Scientist: The target is a type II toxin-antitoxin system VapC family toxin from the Terrabacteria group: MRACVAGSGFAELADELVAPPLMWSESRSTLHRLAVARKLSHALALAAHERLLSAPVAARSPRRLGTEAWQIADECGWGRTYDAEYLALARLLGCRLVTVDGRLRRGADRLGLVVTPAEL

The starting binder is this nanobody, numbered sequentially: QVQLQESGGGLVQAGGSLRLSCAASGTEFGLFMYGWYRQAPGKERELVAGIIGFFVQFYADSVKSRFTISRDNAKNTVYLQMNSLKPEDTAVYYCAAYVLRYTDDDYWGQGTQVTVSS

A model of the two together, with the target as the first chain:
């Protein structure tokens, strides 16, 4: 079981890919904003959103996700909880974090979480 | 301070292939979404391929099935594989990266020229 935070080549993993609902909300908002700014056609933005919704990643929102994210943000000295939600999911579910994001890797290391290397 | 550097452009005959690279540096934040754009002389810049995370790719109809976007997260690099190139693919190609969350900032490379001769 893994939290999904960007990466490549993970289709052969035996465990389910999971992410907090925030991943979809952030991606949706970015696609919509790019379409409004005409950096992406409306038709192409809709197609990308449909592919996002069908991605092989399951949303998970354990009851304590918000509380855990708040605590992690405090432990890491972060002013916002967005990145902490990914770490919170990994900590609550006991799964490895899949990321190439240096901030998330340092947060995971501080918390003693297992991180899958980015070279896959 | 995020910096994007494209490479791999050049002159190629129609029907040929090129692979563009976009190396990202200067950030420890995750760049969640990348796009490849192109701009031909006298035309508007247009997106040709995009990638969200590591599992969602999308393409403009004009390049579908001929171009493939991918990323190598270990190298913090995004690629555009361009096959079956046509003279109308001639353009300056730009890599763009978008930070999610609380900013609308986008980052752009300087561009790399692709020229397809008949």
């Amino acid at each position: 079981m893994r939290a999904c935070v960007a990466g490549s080549g993970f289709a052969e993993l035996a465990d389910e890919l999971v992410a907090p609902p925030l991943m979809w909300s952030e991606s949706r908002s970015t696609l919509h904003r790019l379409a409004v700014a005409r950096k992406l056609s409306h038709a192409l933005a809709l197609a990308a959103h449909e592919r996002l919704l069908s991605a092989p990643v399951a949303a998970r929102s354990p009851r304590r996700l918000g509380t855990e994210a708040w605590q992690i943000a405090d432990e890491c000295g972060w002013g916002r909880t967005y990145d902490a939600e990914y770490l919170a999911l990994a900590r609550l579910l006991g799964c490895r974090l899949v990321t190439v994001d240096g901030r998330l890797r340092r947060g995971a290391d501080r918390l003693g979480l297992v991180v899958t290397p980015a070279e896959l | 301070q995020v910096q994007l550097q494209e490479s791999g452009g050049g002159l190629v005959q129609a029907g040929g292939s090129l692979r563009l690279s976009c190396a990202a540096s200067g950030t420890e934040f995750g760049l969640f979404m990348y796009g490849w754009y192109r701009q031909a002389p006298g035309k508007e810049r247009e997106l040709v391929a995009g990638i969200i995370g590591f599992f969602v790719q999308f393409y403009a109809d004009s390049v579908k099935s001929r171009f493939t976007i991918s990323r190598d997260n270990a190298k913090n690099t995004v690629y555009l594989q361009m096959n079956s190139l046509k003279p109308e693919d001639t353009a300056v190609y730009y890599c763009a990266a978008y930070v999610l969350r609380y900013t609308d900032d986008d980052y752009w490379g300087q561009g790399t020229q692709v020229t397809v001769s008949s």

All structures and binding effects here are inferred by computation rather than observed.

In the first round, is binding preserved with F58L+L100I?

Colleague: Preserved and improved, by prediction, so both changes stay. In the binder's CDR2, Leu58 keeps the contact with target Ala48 and trades Leu44 for Leu40. In CDR3, Ile100 holds target Glu26 but leaves Thr30. The pose shifts, bringing binder Phe32 against target Leu31 and Leu34. That hydrophobic packing may explain the gain, though neither change can be credited alone.

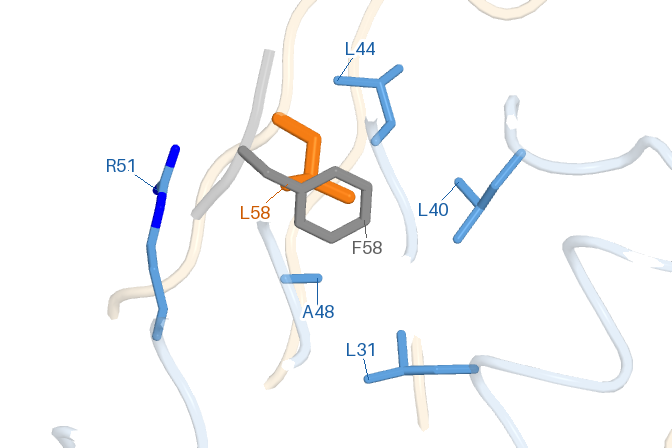
F58L near target Leu40, Leu44 and Ala48, with the old side chain gray, the new one orange and target residues blue. These views use one predicted model apiece and draw its polar contacts as dashes; the text goes by what most predictions agree on, which may be fewer bonds.

Scientist: Is binding lower or higher after M33L?

Colleague: Lower, as modelled, so the binder keeps Met33. This CDR1 methionine rests on target Leu40, while leucine reaches Leu34 too, and binder Asp104 gains a salt bridge to target Arg33. The contacts don't explain the loss.

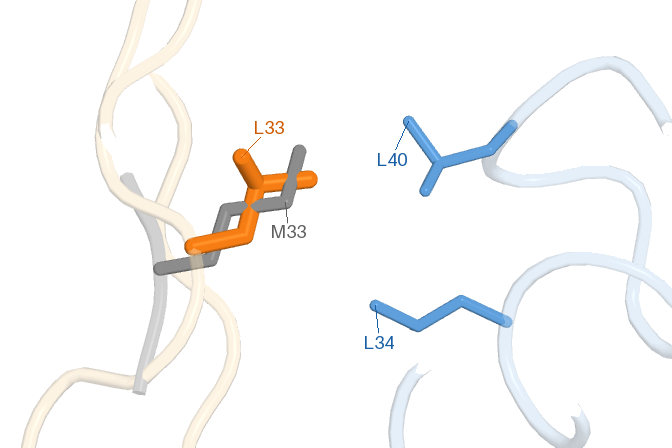
M33L beside target Leu34 and Leu40.

Scientist: What's the verdict on F29D?

Colleague: Favourable: predicted binding improves, and the change is kept. In CDR1, Phe29 only grazes target Asp101. Aspartate fits against target Gly102 and Arg103, hydrogen-bonds to the Arg103 backbone and forms a salt bridge with Arg106. These attractions seem to outweigh the nearby negative charge of Asp101.

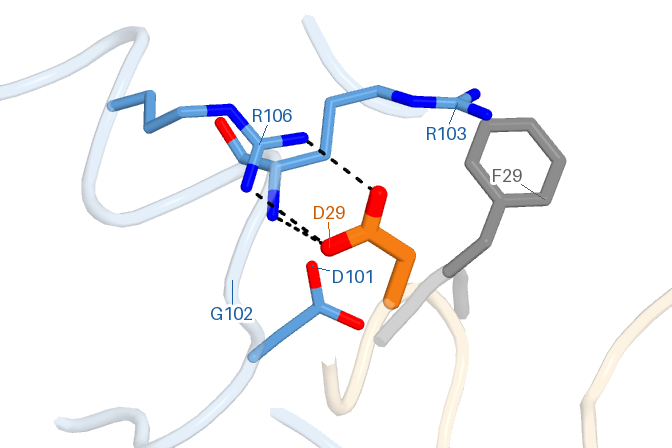
F29D among target Asp101, Gly102, Arg103 and Arg106.

Scientist: Is F32M+F54V+Y98P+Y102F bad news for binding?

Colleague: Yes, predicted binding is far worse, and the set is dropped. It removes the binder's aromatic rings from the target helix around Leu34 and the patch around Cys4, and proline may distort CDR3. No reliable pose emerges, so the new contacts are unknown.

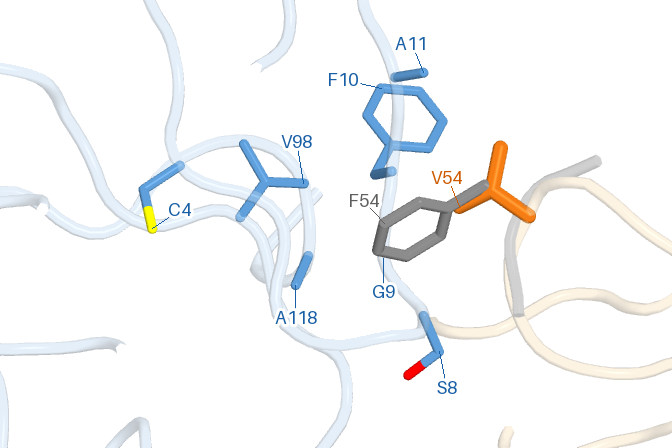
F54V with target Cys4, Val98 and Ala118.

Scientist: Does binding survive T27V+L31P+F55M+Q57H?

Colleague: It's predicted to fall sharply, so these are discarded. Binder Phe55 spreads across target Met1, Leu17, Pro56, Val57 and Leu120, whereas methionine retains only Met1. Binder His57 preserves the backbone bond to target Arg51. In CDR1, Val27 and Pro31 find no lasting contact, and Asp29 loses its bond to target Arg103. Either loop could be responsible.

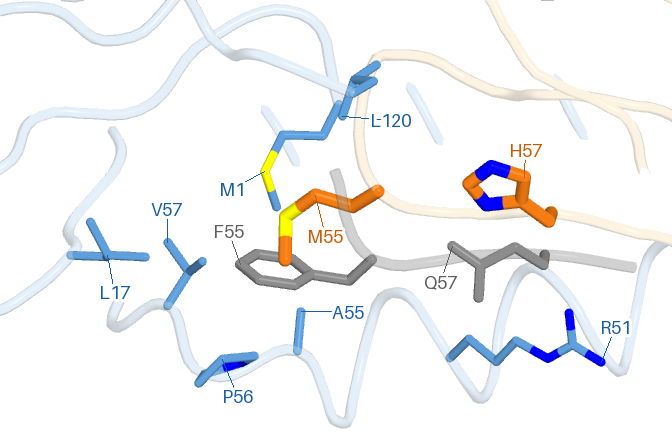
F55M+Q57H with target Met1, Arg51 and Pro56.

Scientist: Is binding lower or higher after E28L+Q57T+Y98F+T103V?

Colleague: Higher in the prediction, making this the best design so far. The binder's backbone gains hydrogen bonds from Leu28 to target Gly102 and from its own Leu31 to target Asp101. Binder Thr57 still bonds to target Arg51, Phe98 still covers target Leu34 and Lys39, and Val103 has no steady partner. Removing glutamate's charge near target Asp101 may help CDR1 settle, but that change isn't isolated.

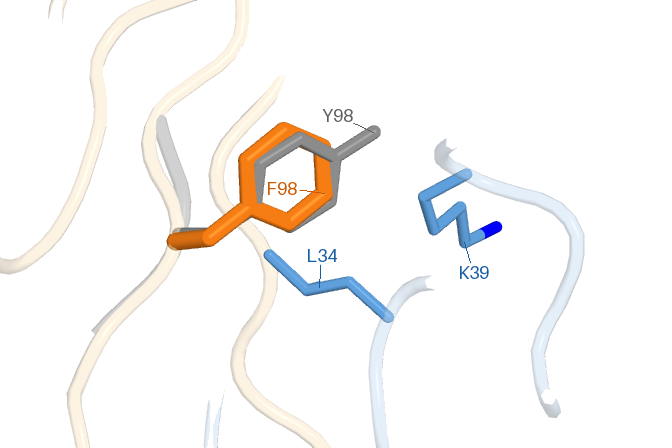
Y98F beside target Leu34 and Lys39.

Scientist: What's the verdict on L31W?

Colleague: Unfavourable, with weaker predicted binding, so it isn't kept. The binder's new tryptophan leans on target Val100, but the backbone bond to target Asp101 disappears. The larger ring may nudge CDR1 out of position.

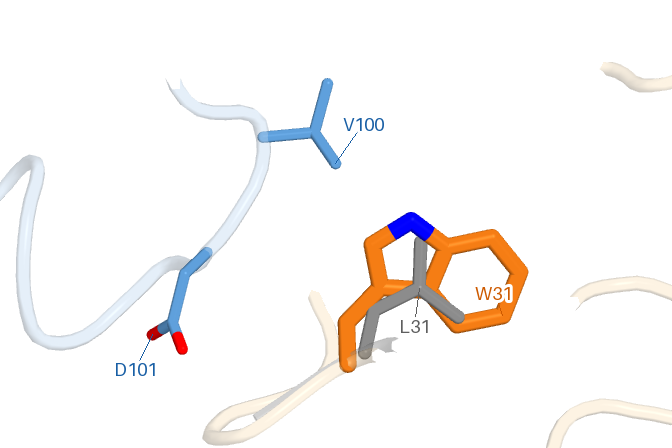
L31W beside target Val100 and Asp101.

Scientist: Is R101Y bad news?

Colleague: Neither good nor bad: computed binding is about the same, and Arg101 stays. This CDR3 arginine forms a salt bridge with target Asp83, while tyrosine merely brushes target Glu26, Arg33 and Tyr82. The bridge may add little overall, perhaps because pairing charges means shedding water.

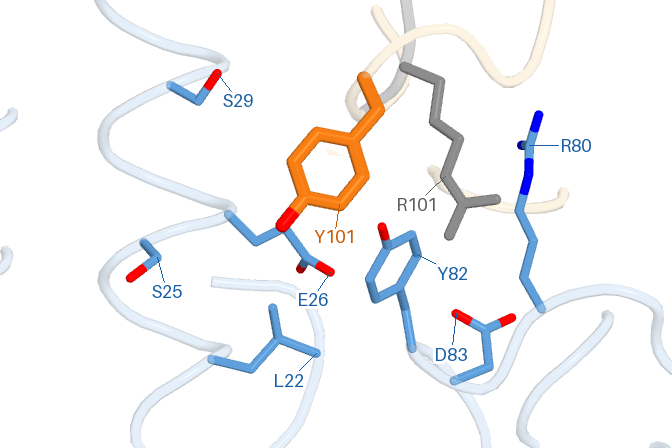
R101Y near target Glu26, Tyr82 and Asp83.

Scientist: Is binding preserved with F54Y+T57Q+L58W+I100Q?

Colleague: No, it's predicted to be greatly reduced, and nothing carries forward. Binder Tyr54 bonds to the backbone of target Ala118 but leaves Met1, Ala3, Cys4 and Val98. Binder Gln100 trades target Arg2 and Glu26 for Thr30, Gln57 keeps its backbone bond, and Trp58 adds target Leu40 and Leu44. The new contacts apparently can't make up for those lost, including binder Leu31's bond to target Asp101.

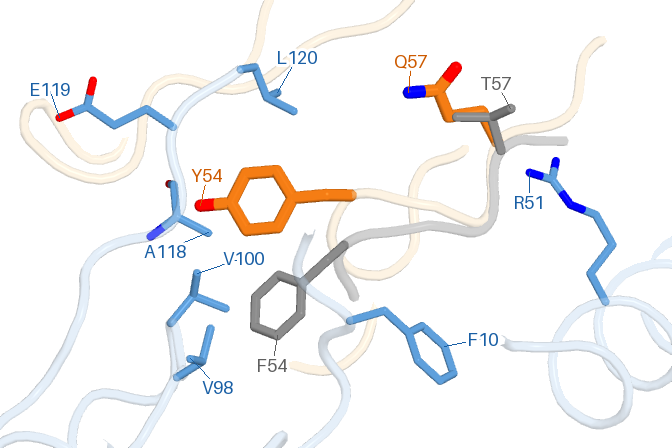
F54Y+T57Q with target Arg51, Val100, Ala118 and Leu120.

Scientist: Does G30H+F55I+V56K+I100G lower or raise binding?

Colleague: It lowers modelled binding, so the set is dropped. Binder Lys56 gives up valine's packing on target Ala48 and Arg51, and brings a positive charge toward that arginine. Binder Ile55 moves onto the same helix, Gly100 loses target Arg2 and Glu26, and His30 retains the backbone bond to target Asp101. Lost side-chain packing is a plausible cause.

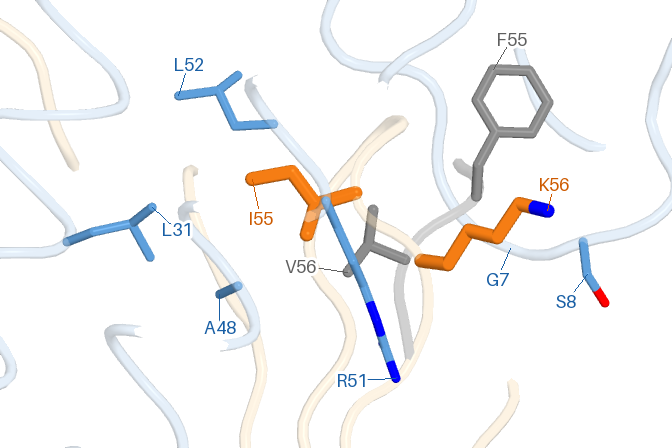
F55I+V56K near target Ala48, Arg51 and Leu52, with the old binder laid onto the new pose.

Scientist: What's the verdict on D29G+F32Y+F54D+R101N?

Colleague: Very unfavourable, with much weaker predicted binding, so none stays. Binder Gly29 can't form the salt bridge to target Arg106, nor Asn101 the one to target Asp83. The pose shifts, and binder Tyr32 loses phenylalanine's hold on the target helix. Binder Asp54 exchanges hydrophobic packing for bonds to the backbone of target Gly9, Phe10 and Ala11, apparently too little compensation.

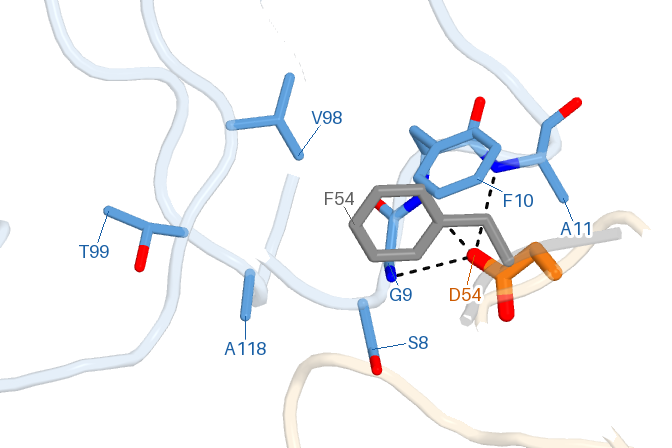
F54D near target Gly9, Phe10 and Ala11.

Scientist: Is T27R+L31H+F32G+L58V bad news?

Colleague: Yes, very bad for expected binding, and it's set aside. Binder Gly32 has no side chain to cover target Ser27, Thr30, Leu31 and Leu34, and the shorter Val58 scarcely reaches target Ala48. Binder His31 meets target Thr30 instead of bonding to Asp101, while Arg27 puts a like charge beside target Arg106. Both lost packing and repulsion could contribute.

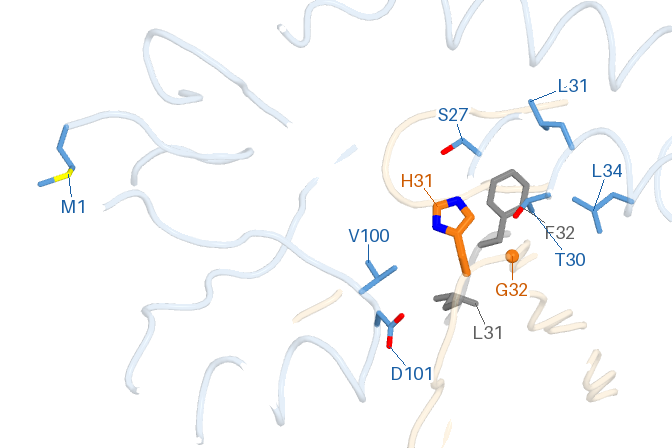
L31H+F32G with target Thr30, Leu31, Leu34 and Asp101.

Scientist: Is binding preserved with D29S+L31I+F54G+V99K?

Colleague: No, it's reduced in the prediction, so the best design so far stands. Binder Ser29 hydrogen-bonds to target Arg103 but lacks the salt bridge to Arg106. Binder Gly54 surrenders the ring's packing, while Lys99 keeps the backbone bond to target Arg33. The pose shifts, and binder Leu28 and Ile31 lose their backbone bonds, suggesting a looser CDR1.

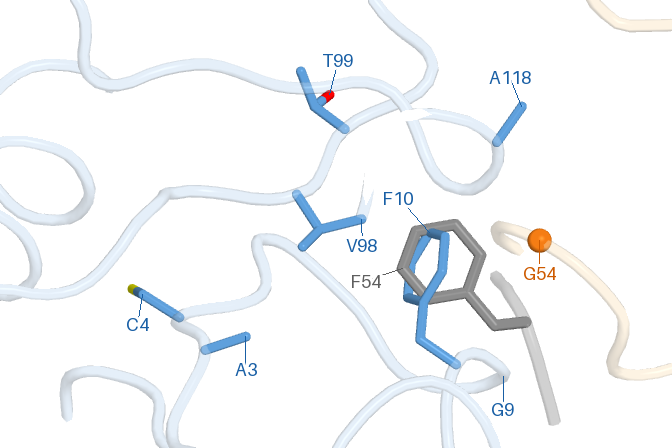
F54G with target Ala3, Cys4, Gly9 and Phe10.

Scientist: Is binding lower or higher after M33Y+F55W+Y59I+F98M?

Colleague: Much lower, as computed, and the changes are dropped. Binder Tyr33 and Met98 broaden their contacts around target Leu34 and Lys39, Trp55 moves toward target Ala48 and Leu52, and Ile59 has no stable contact. The pose shifts, breaking backbone bonds to target Arg51, Asp101 and Gly102. The added bulk may gain packing at their expense.

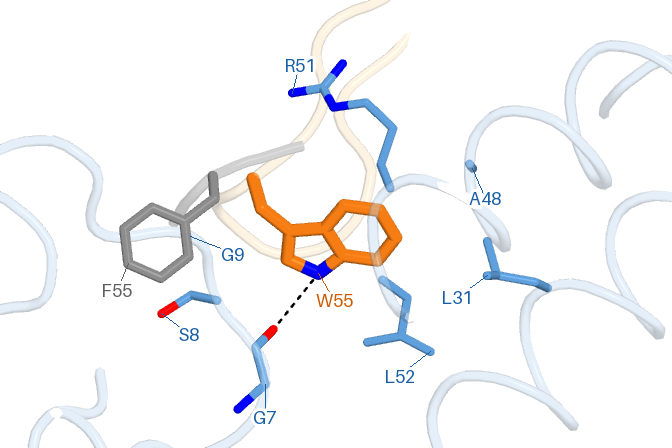
F55W near target Leu31, Ala48, Arg51 and Leu52.

Scientist: What's the verdict on D29N+F54M+L58E+I100Y?

Colleague: Strongly unfavourable for predicted binding, so nothing is kept. Binder Asn29 reduces the salt bridge with target Arg106 to a hydrogen bond, and Met54 leaves most of phenylalanine's patch. Binder Glu58 sets a charge against nonpolar target Leu44, probably a poor match. Binder Tyr100 keeps isoleucine's partners.

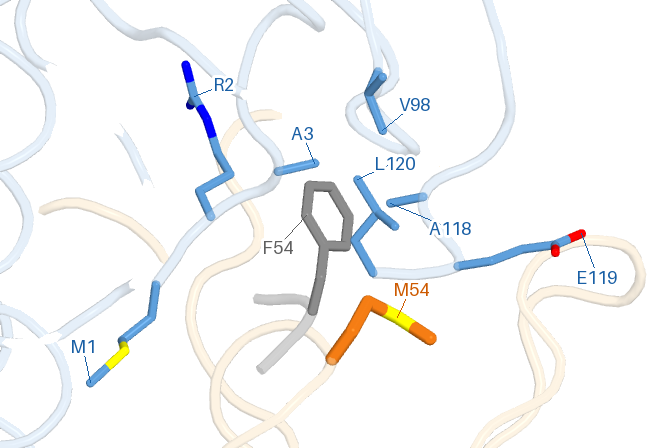
F54M with target Val98, Ala118 and Glu119.

Scientist: Is G30A+F32I+G53Q+I100L bad news?

Colleague: Yes, modelled binding is far weaker, and these go too. Binder Ile32 no longer reaches target Leu31 and Leu34. Binder Ala30 keeps its backbone bond, Leu100 stays on target Glu26, and Gln53 adds hydrogen bonds to target Met1, Arg2 and Ser27. Those polar gains may not offset the hydrophobic contacts lost at binder positions 32, 33 and 58.

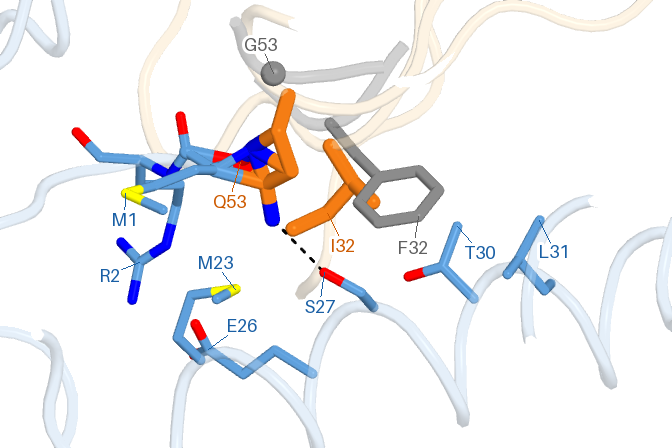
F32I+G53Q with target Met1, Met23, Ser27 and Thr30.

Scientist: Is binding preserved with L31I+G53L+F54G+V99K?

Colleague: Preserved and improved, by prediction, so this becomes the best design so far. Binder Leu53 packs against target Met23, where glycine offers no side chain. Binder Gly54 loses the ring's contacts and Ile31 its bond to target Asp101, while Lys99 still bonds to target Arg33. L31I+F54G+V99K fares worse alongside D29S, so adding Leu53, retaining Asp29 or both probably make the difference.

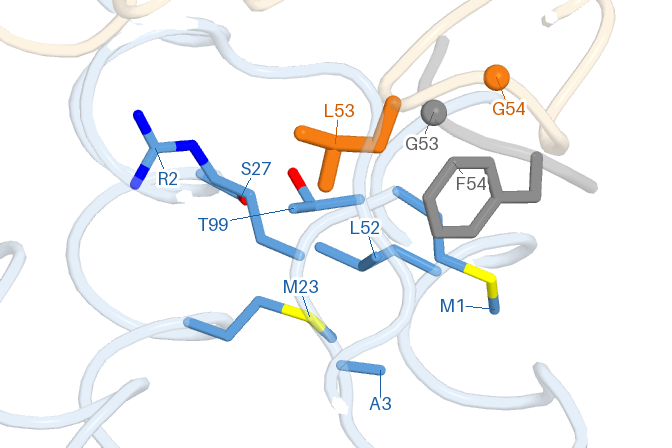
G53L+F54G near target Met1, Met23 and Ser27.

Scientist: Is binding lower or higher after L28F+F32I+K99L+R101Y?

Colleague: Far lower in the prediction, so the set is dropped. Binder Ile32 keeps only target Thr30, while Phe28 and Leu99 lose backbone bonds to target Gly102 and Arg33. Binder Tyr101 replaces the salt bridges with a hydrogen bond to target Glu26. R101Y alone is about neutral in an earlier design, which points toward the other changes.

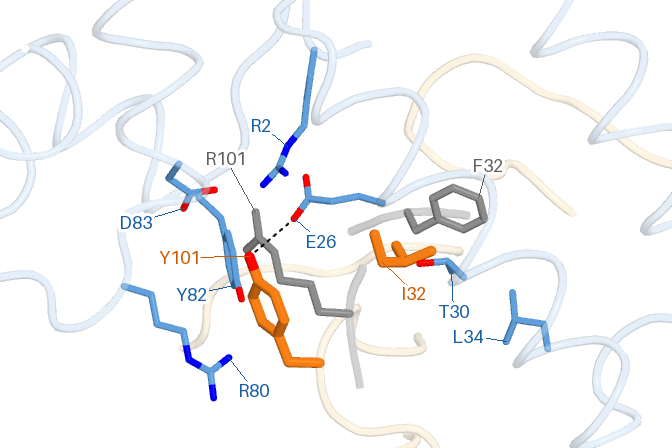
F32I+R101Y with target Glu26, Thr30, Leu34 and Tyr82.

Scientist: Which design is best overall?

Colleague: The one carrying E28L+F29D+L31I+G53L+F54G+Q57T+F58L+Y98F+V99K+L100I+T103V. It's predicted to bind far better than the start, with a confidently modelled interface: QVQLQESGGGLVQAGGSLRLSCAASGTLDGIFMYGWYRQAPGKERELVAGIILGFVTLYADSVKSRFTISRDNAKNTVYLQMNSLKPEDTAVYYCAAFKIRYVDDDYWGQGTQVTVSS

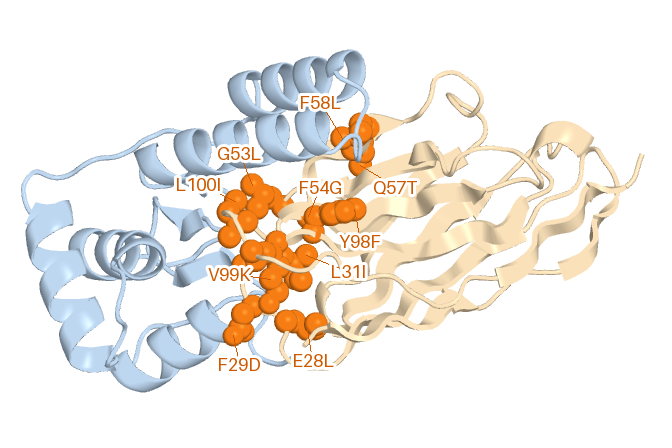
The final complex, with the target pale blue, the binder pale orange and side chains that differ from the start as orange spheres.

Scientist: What does this target want from a binder?

Colleague: The predictions favour aspartate at binder position 29, facing target Arg103 and Arg106; that is the only gain traced to a single change. They also favour Phe32 against the target helix from Ser27 to Leu34. Every variant replacing it does far worse, though always with other changes present.

The favoured packing is hydrophobic: binder Met33 on target Leu40, Leu53 on target Met23, Phe55 on target Met1 and Ala55, Leu58 on target Ala48, and Phe98 on target Leu34 and Lys39. Backbone bonds from binder positions 28, 30, 57 and 99 complete the fit. Binder Arg101 appears replaceable by tyrosine, and Phe54 can go in the design containing Leu53.

The predictions argue against leucine at binder position 33 and tryptophan at 31. More tentatively, they discourage charges at 56 and 58, and bulk that adds contacts while displacing backbone hydrogen bonds.